Q: The target is a DUF3617 domain-containing protein from an unclassified Ideonella, possibly just one domain of it: MTSPRKVKAMNTGMRIAAASLLLGAVVGVQAQKLSPGLWENTTSMKTADGKMEAAMAQAQAQMASLPPEQRKMMQDMMAKQGVALGDKGNSIRICLSKEQVERDEIPQEAGQCTRQSMTRSGNTMKFKFACTGERPTTGEGEYTLVSDKAYTGRTVVNTTAKGKTEQMTMTVSGKWLSADCGTLKPRP

The starting minibinder has 94 residues: SDSPRFVLVLVFDFPDRTLVLVLIFTDDGVTVIYLDSDDDDDISREIKVPFDDDDDDRDLTIKYDPDDEVVTVTVGNYEFVFDDDGPKVYKLPN

In silico complex, binder last:
Amino acid sequence: MTSPRKVKAMNTGMRIAAASLLLGAVVGVQAQKLSPGLWENTTSMKTADGKMEAAMAQAQAQMASLPPEQRKMMQDMMAKQGVALGDKGNSIRICLSKEQVERDEIPQEAGQCTRQSMTRSGNTMKFKFACTGERPTTGEGEYTLVSDKAYTGRTVVNTTAKGKTEQMTMTVSGKWLSADCGTLKPRP
Amino acid sequence: SDSPRFVLVLVFDFPDRTLVLVLIFTDDGVTVIYLDSDDDDDISREIKVPFDDDDDDRDLTIKYDPDDEVVTVTVGNYEFVFDDDGPKVYKLPN
Repeated sequence: MTSPRKVKAMNTGMRIAAASLLLGAVVGVQAQKLSPGLWENTTSMKTADGKMEAAMAQAQAQMASLPPEQRKMMQDMMAKQGVALGDKGNSIRICLSKEQVERDEIPQEAGQCTRQSMTRSGNTMKFKFACTGERPTTGEGEYTLVSDKAYTGRTVVNTTAKGKTEQMTMTVSGKWLSADCGTLKPRP
Repeated sequence: SDSPRFVLVLVFDFPDRTLVLVLIFTDDGVTVIYLDSDDDDDISREIKVPFDDDDDDRDLTIKYDPDDEVVTVTVGNYEFVFDDDGPKVYKLPN
């Protein structure tokens, strides 16, 4: 939407770009880094037909309708595993090490998938991946590092099964909780 | 314990009971936390199974039989069967 200026900006931009490259190299501009420690990663999934959203809402309503003792037992067992349900999605607790944040690692699914690309522009990381197997999957998305204690992300995933392709949109938010991960260990 | 990677909640609403399953995936395996509304027993409601190191497929398959009130969840080489006798876990042949 905003790229029609390249021809004029290219002559003037060549001089500005050279100065900008020198400033970037000299200042050592630091891209936003996440803080190490304990994070809460909340994920919500949506499908075009709305069925994923409805299923998650039904699950939360059923959990909320349990007798109080049963609901507390379930919530306690989930919390021991570092998970929780919420009206904005399912939450998991993740421990990020200092080494992981220094490598710009962001919580992502790994599995049997190949990252096809990842680029970073300021505080936004864009990526694509592909997964092979009986359910071929491709995806692309971006994460934004809002601060050293917060991130958001959006990923669009396409999965093909039995000749039909289904699309799912995942939204993610991360919130730093503590420098101490307690009993959780960082991912390998 | 390992950090969770992904959590899935499944609710099966049968005429005379509700079964709630919470599947928690880690790098090393899956933990299933379950509740059967018809079960007042204080039996363990947590089942953990490891993933094999081999080239196992980690696909998730869910079969729902409302007539028999049975839910079958297959993850990798494991099959979880939830019926009125309680959960059973089987390791599938390679």

Where do they meet?

A: The binder's strands lie against a methionine-rich helical region of the target, including M74, M77 and M78, and against its strand residue V83. Target Q81 and R187 supply hydrogen bonds. All structures and outcomes here come from computation, with nothing measured experimentally.

Q: Does P4M in the binder weaken the predicted interaction?

A: Yes, severely. Binder P4 sits in a loop, touching target V83 and I92, with a backbone hydrogen bond to R187. Methionine leaves no reliable pose, perhaps because proline's rigidity holds this loop in place.

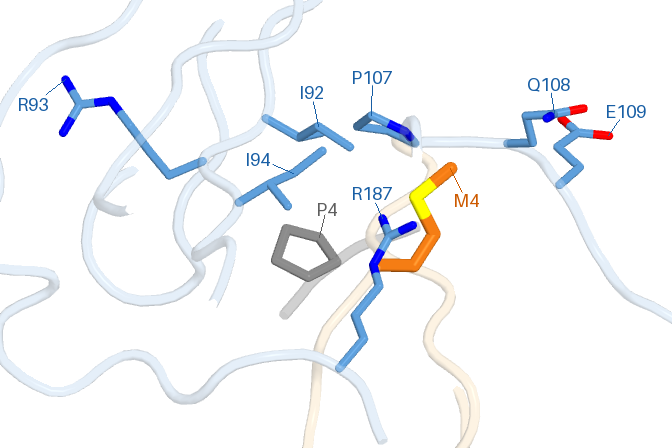
P4M overlaid on the earlier pose near target I92, I94 and R187, with the old side chain gray, the new one orange and target residues blue. In every panel, a dashed line is a polar contact in that particular model; only those that persist from model to model count as bonds in the text.

Q: How does S44P look for binding?

A: Promising: predicted binding improves, and this variant becomes the incumbent. The loop serine has no stable target contact, whereas proline rests against target M73, M74 and M77 in a shifted pose. Its nonpolar ring plausibly suits that greasy surface.

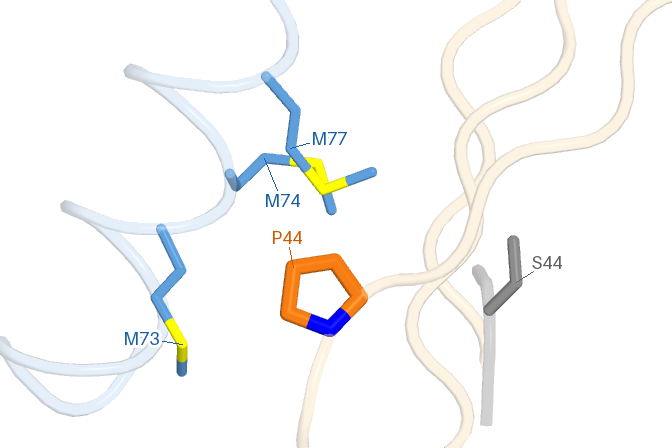
S44P beside target M73, M74 and M77, with the old binder overlaid on the new pose.

Q: Does S3I push affinity up or down?

A: Up, in the model, so the incumbent now carries S3I and S44P. The loop serine only grazes the target, while isoleucine lies against target Q100 and D104. As the pose shifts, binder R5 trades its unfavorable proximity to target R187 for a salt bridge with D104. Both packing and charge pairing may contribute.

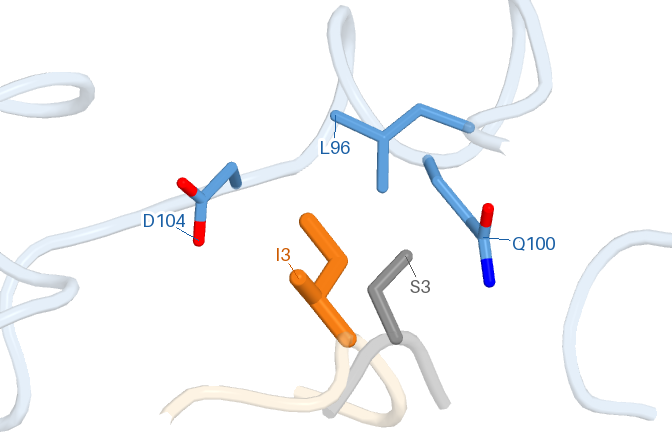
S3I near target L96, Q100 and D104, with the old binder overlaid on the new pose.

Q: So if I introduce R5L, does binding go down?

A: Yes, it is predicted to drop. Leucine at this first-strand position touches target S20 but gives up the salt bridge to target D104, which binder I3 also stops touching. New contacts elsewhere apparently cannot compensate.

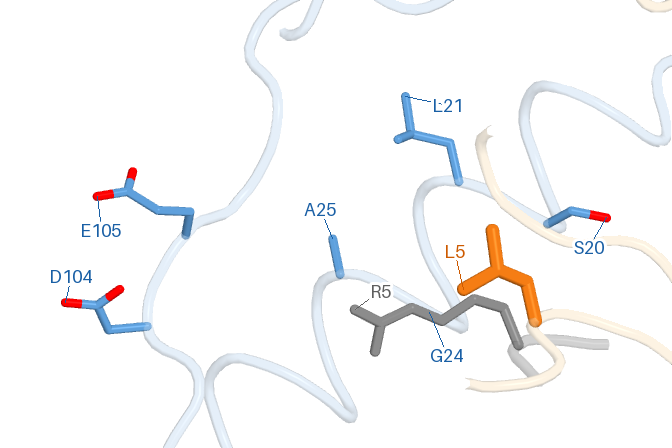
R5L with target S20, G24 and D104.

Q: Does the F25Q variant retain less affinity than the incumbent?

A: Yes, far less is predicted. Neither side chain at this second-strand position has a stable target contact, yet the pose moves, separating binder I3 and R5 from target D104, and binder P4 from target I94. The phenylalanine may support the binder's own fold.

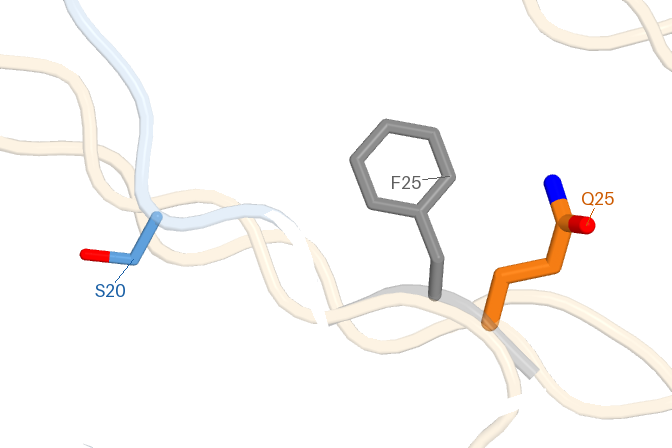
F25Q with target S20.

Q: Would D42F hurt the binder's grip?

A: No, modelled binding holds steady, and the incumbent stays. The loop aspartate hydrogen-bonds to target Q70. Phenylalanine lies against Q70 and bonds to it through the backbone, which may make the exchange even.

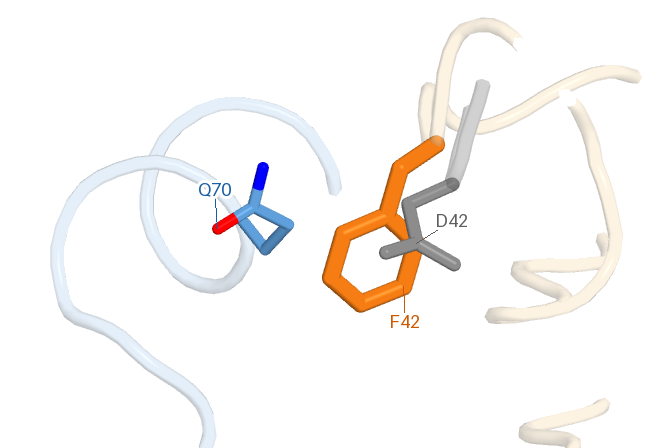
D42F with target Q70.

Q: Does L8G weaken the interaction?

A: Yes, the computed loss is large. Binder L8, in the first strand, touches target M56, while glycine has no lasting contact. The pose shifts, and binder I3 leaves target Q100 and D104. Glycine removes hydrophobic surface and probably loosens the strand too.

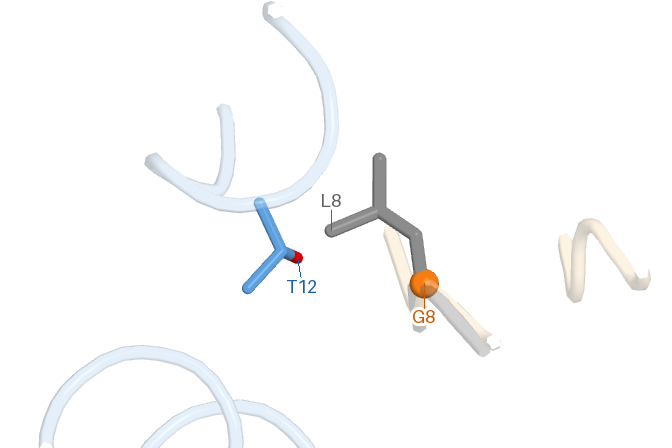
L8G near target T12, with the old binder overlaid on the new pose.

Q: How does D67H look?

A: Unremarkable, with predicted binding unchanged, so it is not kept. Neither residue in this binder loop engages the target consistently. Contacts change elsewhere, including a new hydrogen bond from binder D13 to target Q62, with no evident net benefit.

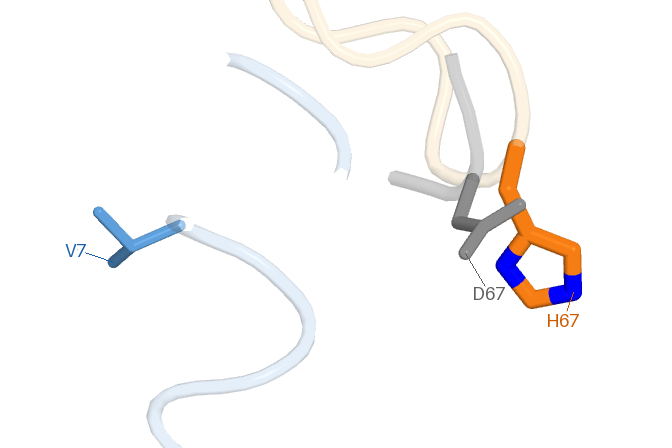
D67H with target V7.

Q: I'd welcome your opinion on whether I33T moves affinity up or down.

A: Sharply down, by prediction. From the third strand, binder I33 reaches target M74, M77 and M78. Threonine keeps only M77, and binder P44 loses target M73. A smaller, more polar side chain seems to cover this methionine cluster poorly.

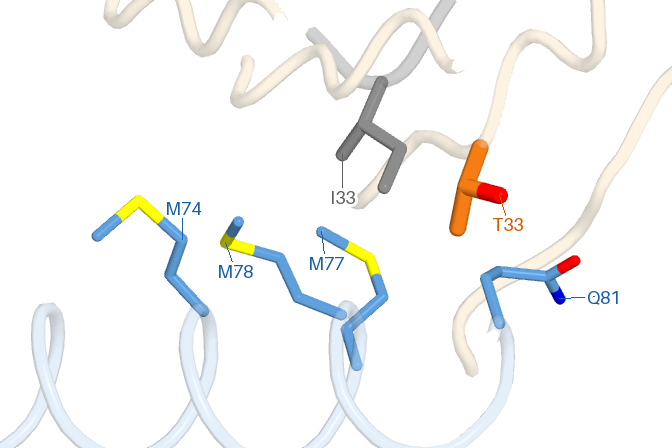
I33T with target M74, M77, M78 and Q81.

Q: If I introduce N94L, does binding go down?

A: No, it is expected to hold steady, leaving the incumbent in place. This is the binder's C-terminal residue, and neither version makes stable contact, so the added hydrophobic surface appears to go unused.

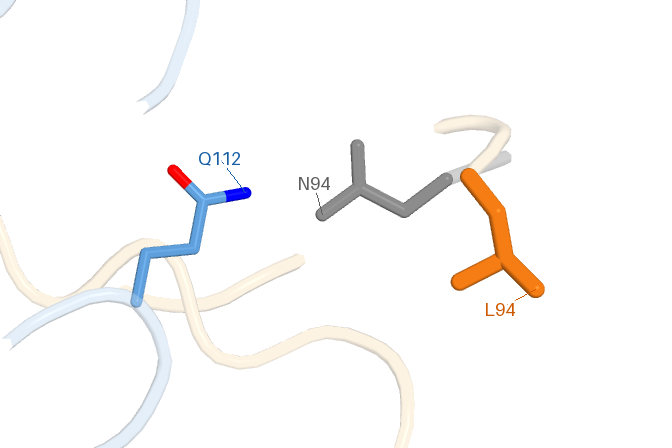
N94L with target Q112.

Q: Does the D56Q variant retain less affinity?

A: No, about the same is predicted, and it is not adopted. Both loop residues merely brush target G111 and Q112, so the charge seems unimportant here. Binder D57 gains contact with Q112 to no apparent effect.

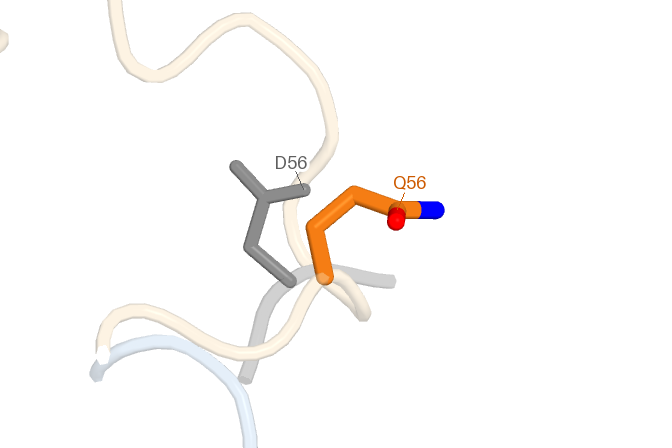
D56Q, with no target residue close enough to draw.

Q: Would R58S hurt the grip?

A: Yes, it would weaken modelled binding. The loop arginine lies against target L21 and A110, whereas serine only skims A110 and nearby residues. Those partners are nonpolar, suggesting that arginine's long hydrocarbon stem is the useful part.

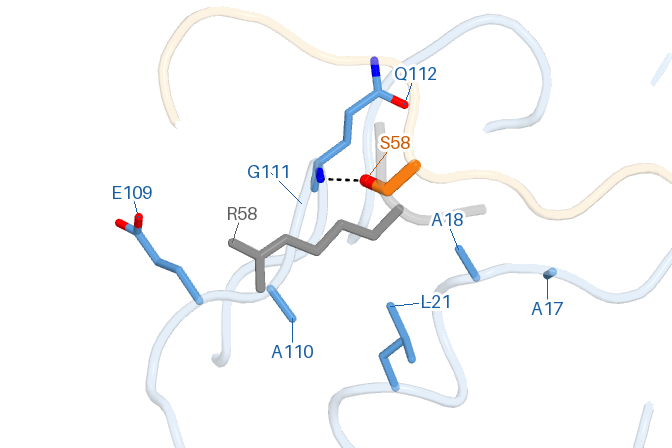
R58S with target A18, L21, A110 and Q112.

Q: Does R5Q weaken the interaction?

A: Yes, the predicted interaction weakens. In a shifted pose, glutamine touches target S20 and L23 and hydrogen-bonds to the backbone of G24. Like leucine, though, it forfeits the salt bridge and binder I3's contact with target D104. Two different neutral replacements falling short suggests that the positive charge matters.

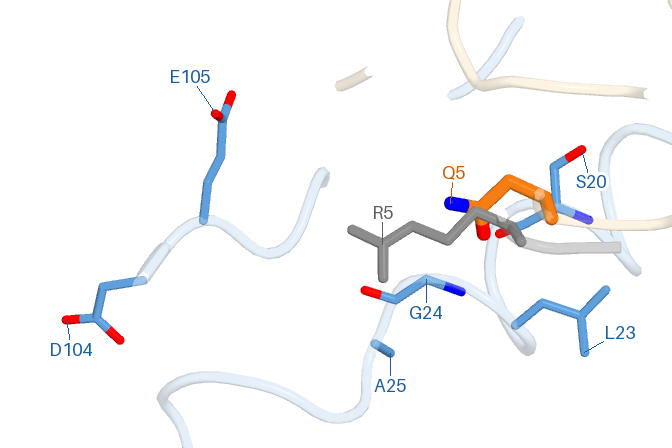
R5Q with target S20, L23, G24 and D104.

Q: How does Y34Q look for binding?

A: Poor; computed binding deteriorates greatly. The pose shifts, but neither residue at this third-strand position has a stable target contact, so the contacts do not explain it. The aromatic ring might brace the binder's sheet.

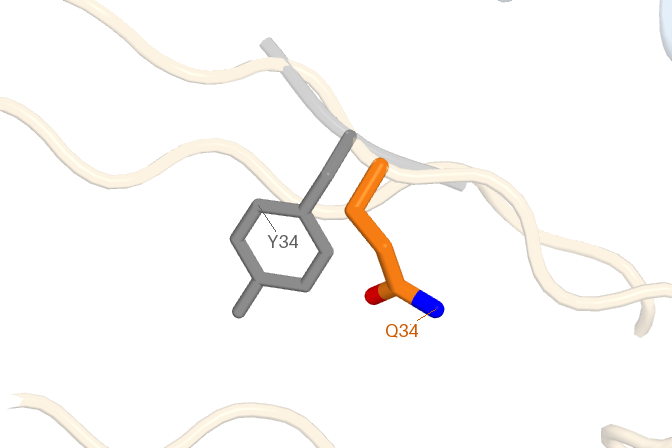
Y34Q, with no target residue close enough to draw.

Q: Does Y64N push affinity up or down?

A: Neither direction, the model suggests, so the incumbent stands. In the fifth strand, tyrosine grazes target M10, and asparagine grazes A9 and N11. Both contacts are marginal, and hydrogen bonds gained elsewhere bring no clear advantage.

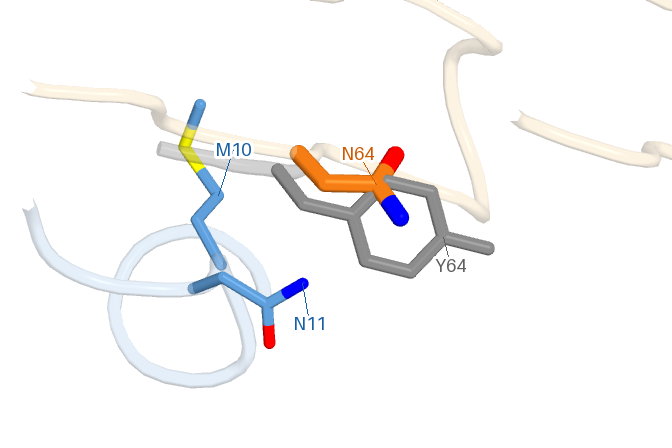
Y64N with target M10 and N11.

Q: So if I introduce P44I, does binding go down?

A: Yes, it is predicted to drop steeply. Proline touches target M73, M74 and M77, while isoleucine keeps only M77 as the pose moves. Since polar serine and nonpolar isoleucine both trail proline, its ring shape or backbone restraint probably matters beyond hydrophobicity alone.

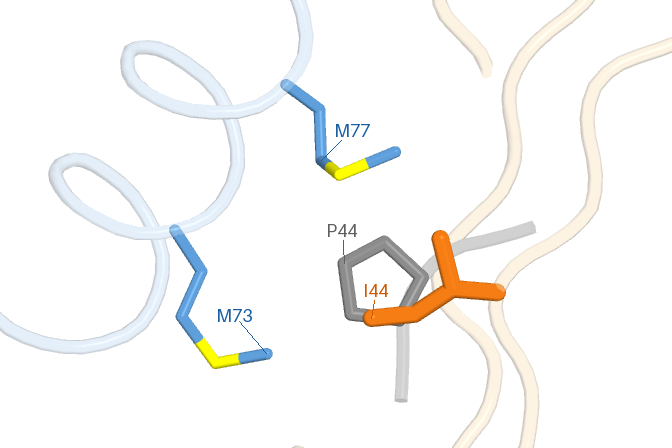
P44I near target M73 and M77, with the old binder overlaid on the new pose.

Q: Which design is best overall?

A: The one carrying S3I and S44P, with a confidently modelled interface and far better predicted binding than the start: SDIPRFVLVLVFDFPDRTLVLVLIFTDDGVTVIYLDSDDDDDIPREIKVPFDDDDDDRDLTIKYDPDDEVVTVTVGNYEFVFDDDGPKVYKLPN

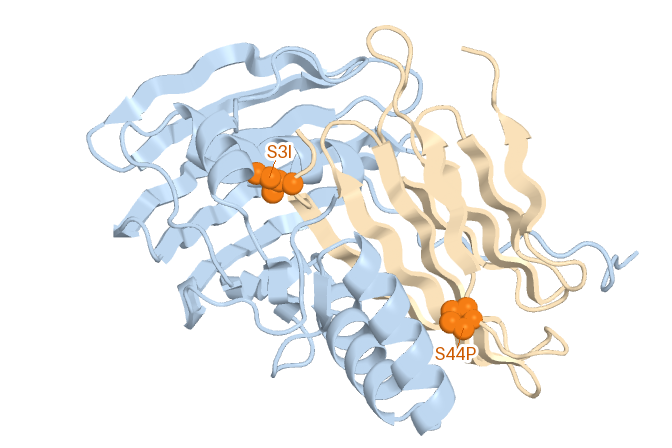
The whole final complex, with the target pale blue, the binder pale orange and the substituted side chains as orange spheres.

Q: What does this target want from a binder?

A: The predictions favor close nonpolar cover of its methionines, with binder I33 against M74, M77 and M78, binder P44 against M73, M74 and M77, and binder L8 against M56. Near the binder's N-terminus, they favor isoleucine at position 3 against target Q100 and D104, proline at 4 against target V83, I94 and R187, and a positive side chain at 5 to pair with D104. Binder position 58 seems to need the length to reach target L21 and A110.

They argue against shrinking those packing residues, replacing either proline, neutralizing binder R5, or trading binder F25 or Y34 for glutamine, even though neither aromatic steadily touches the target. Binder positions 42, 56, 64, 67 and 94 tolerate the substitutions tried, but with no predicted gain.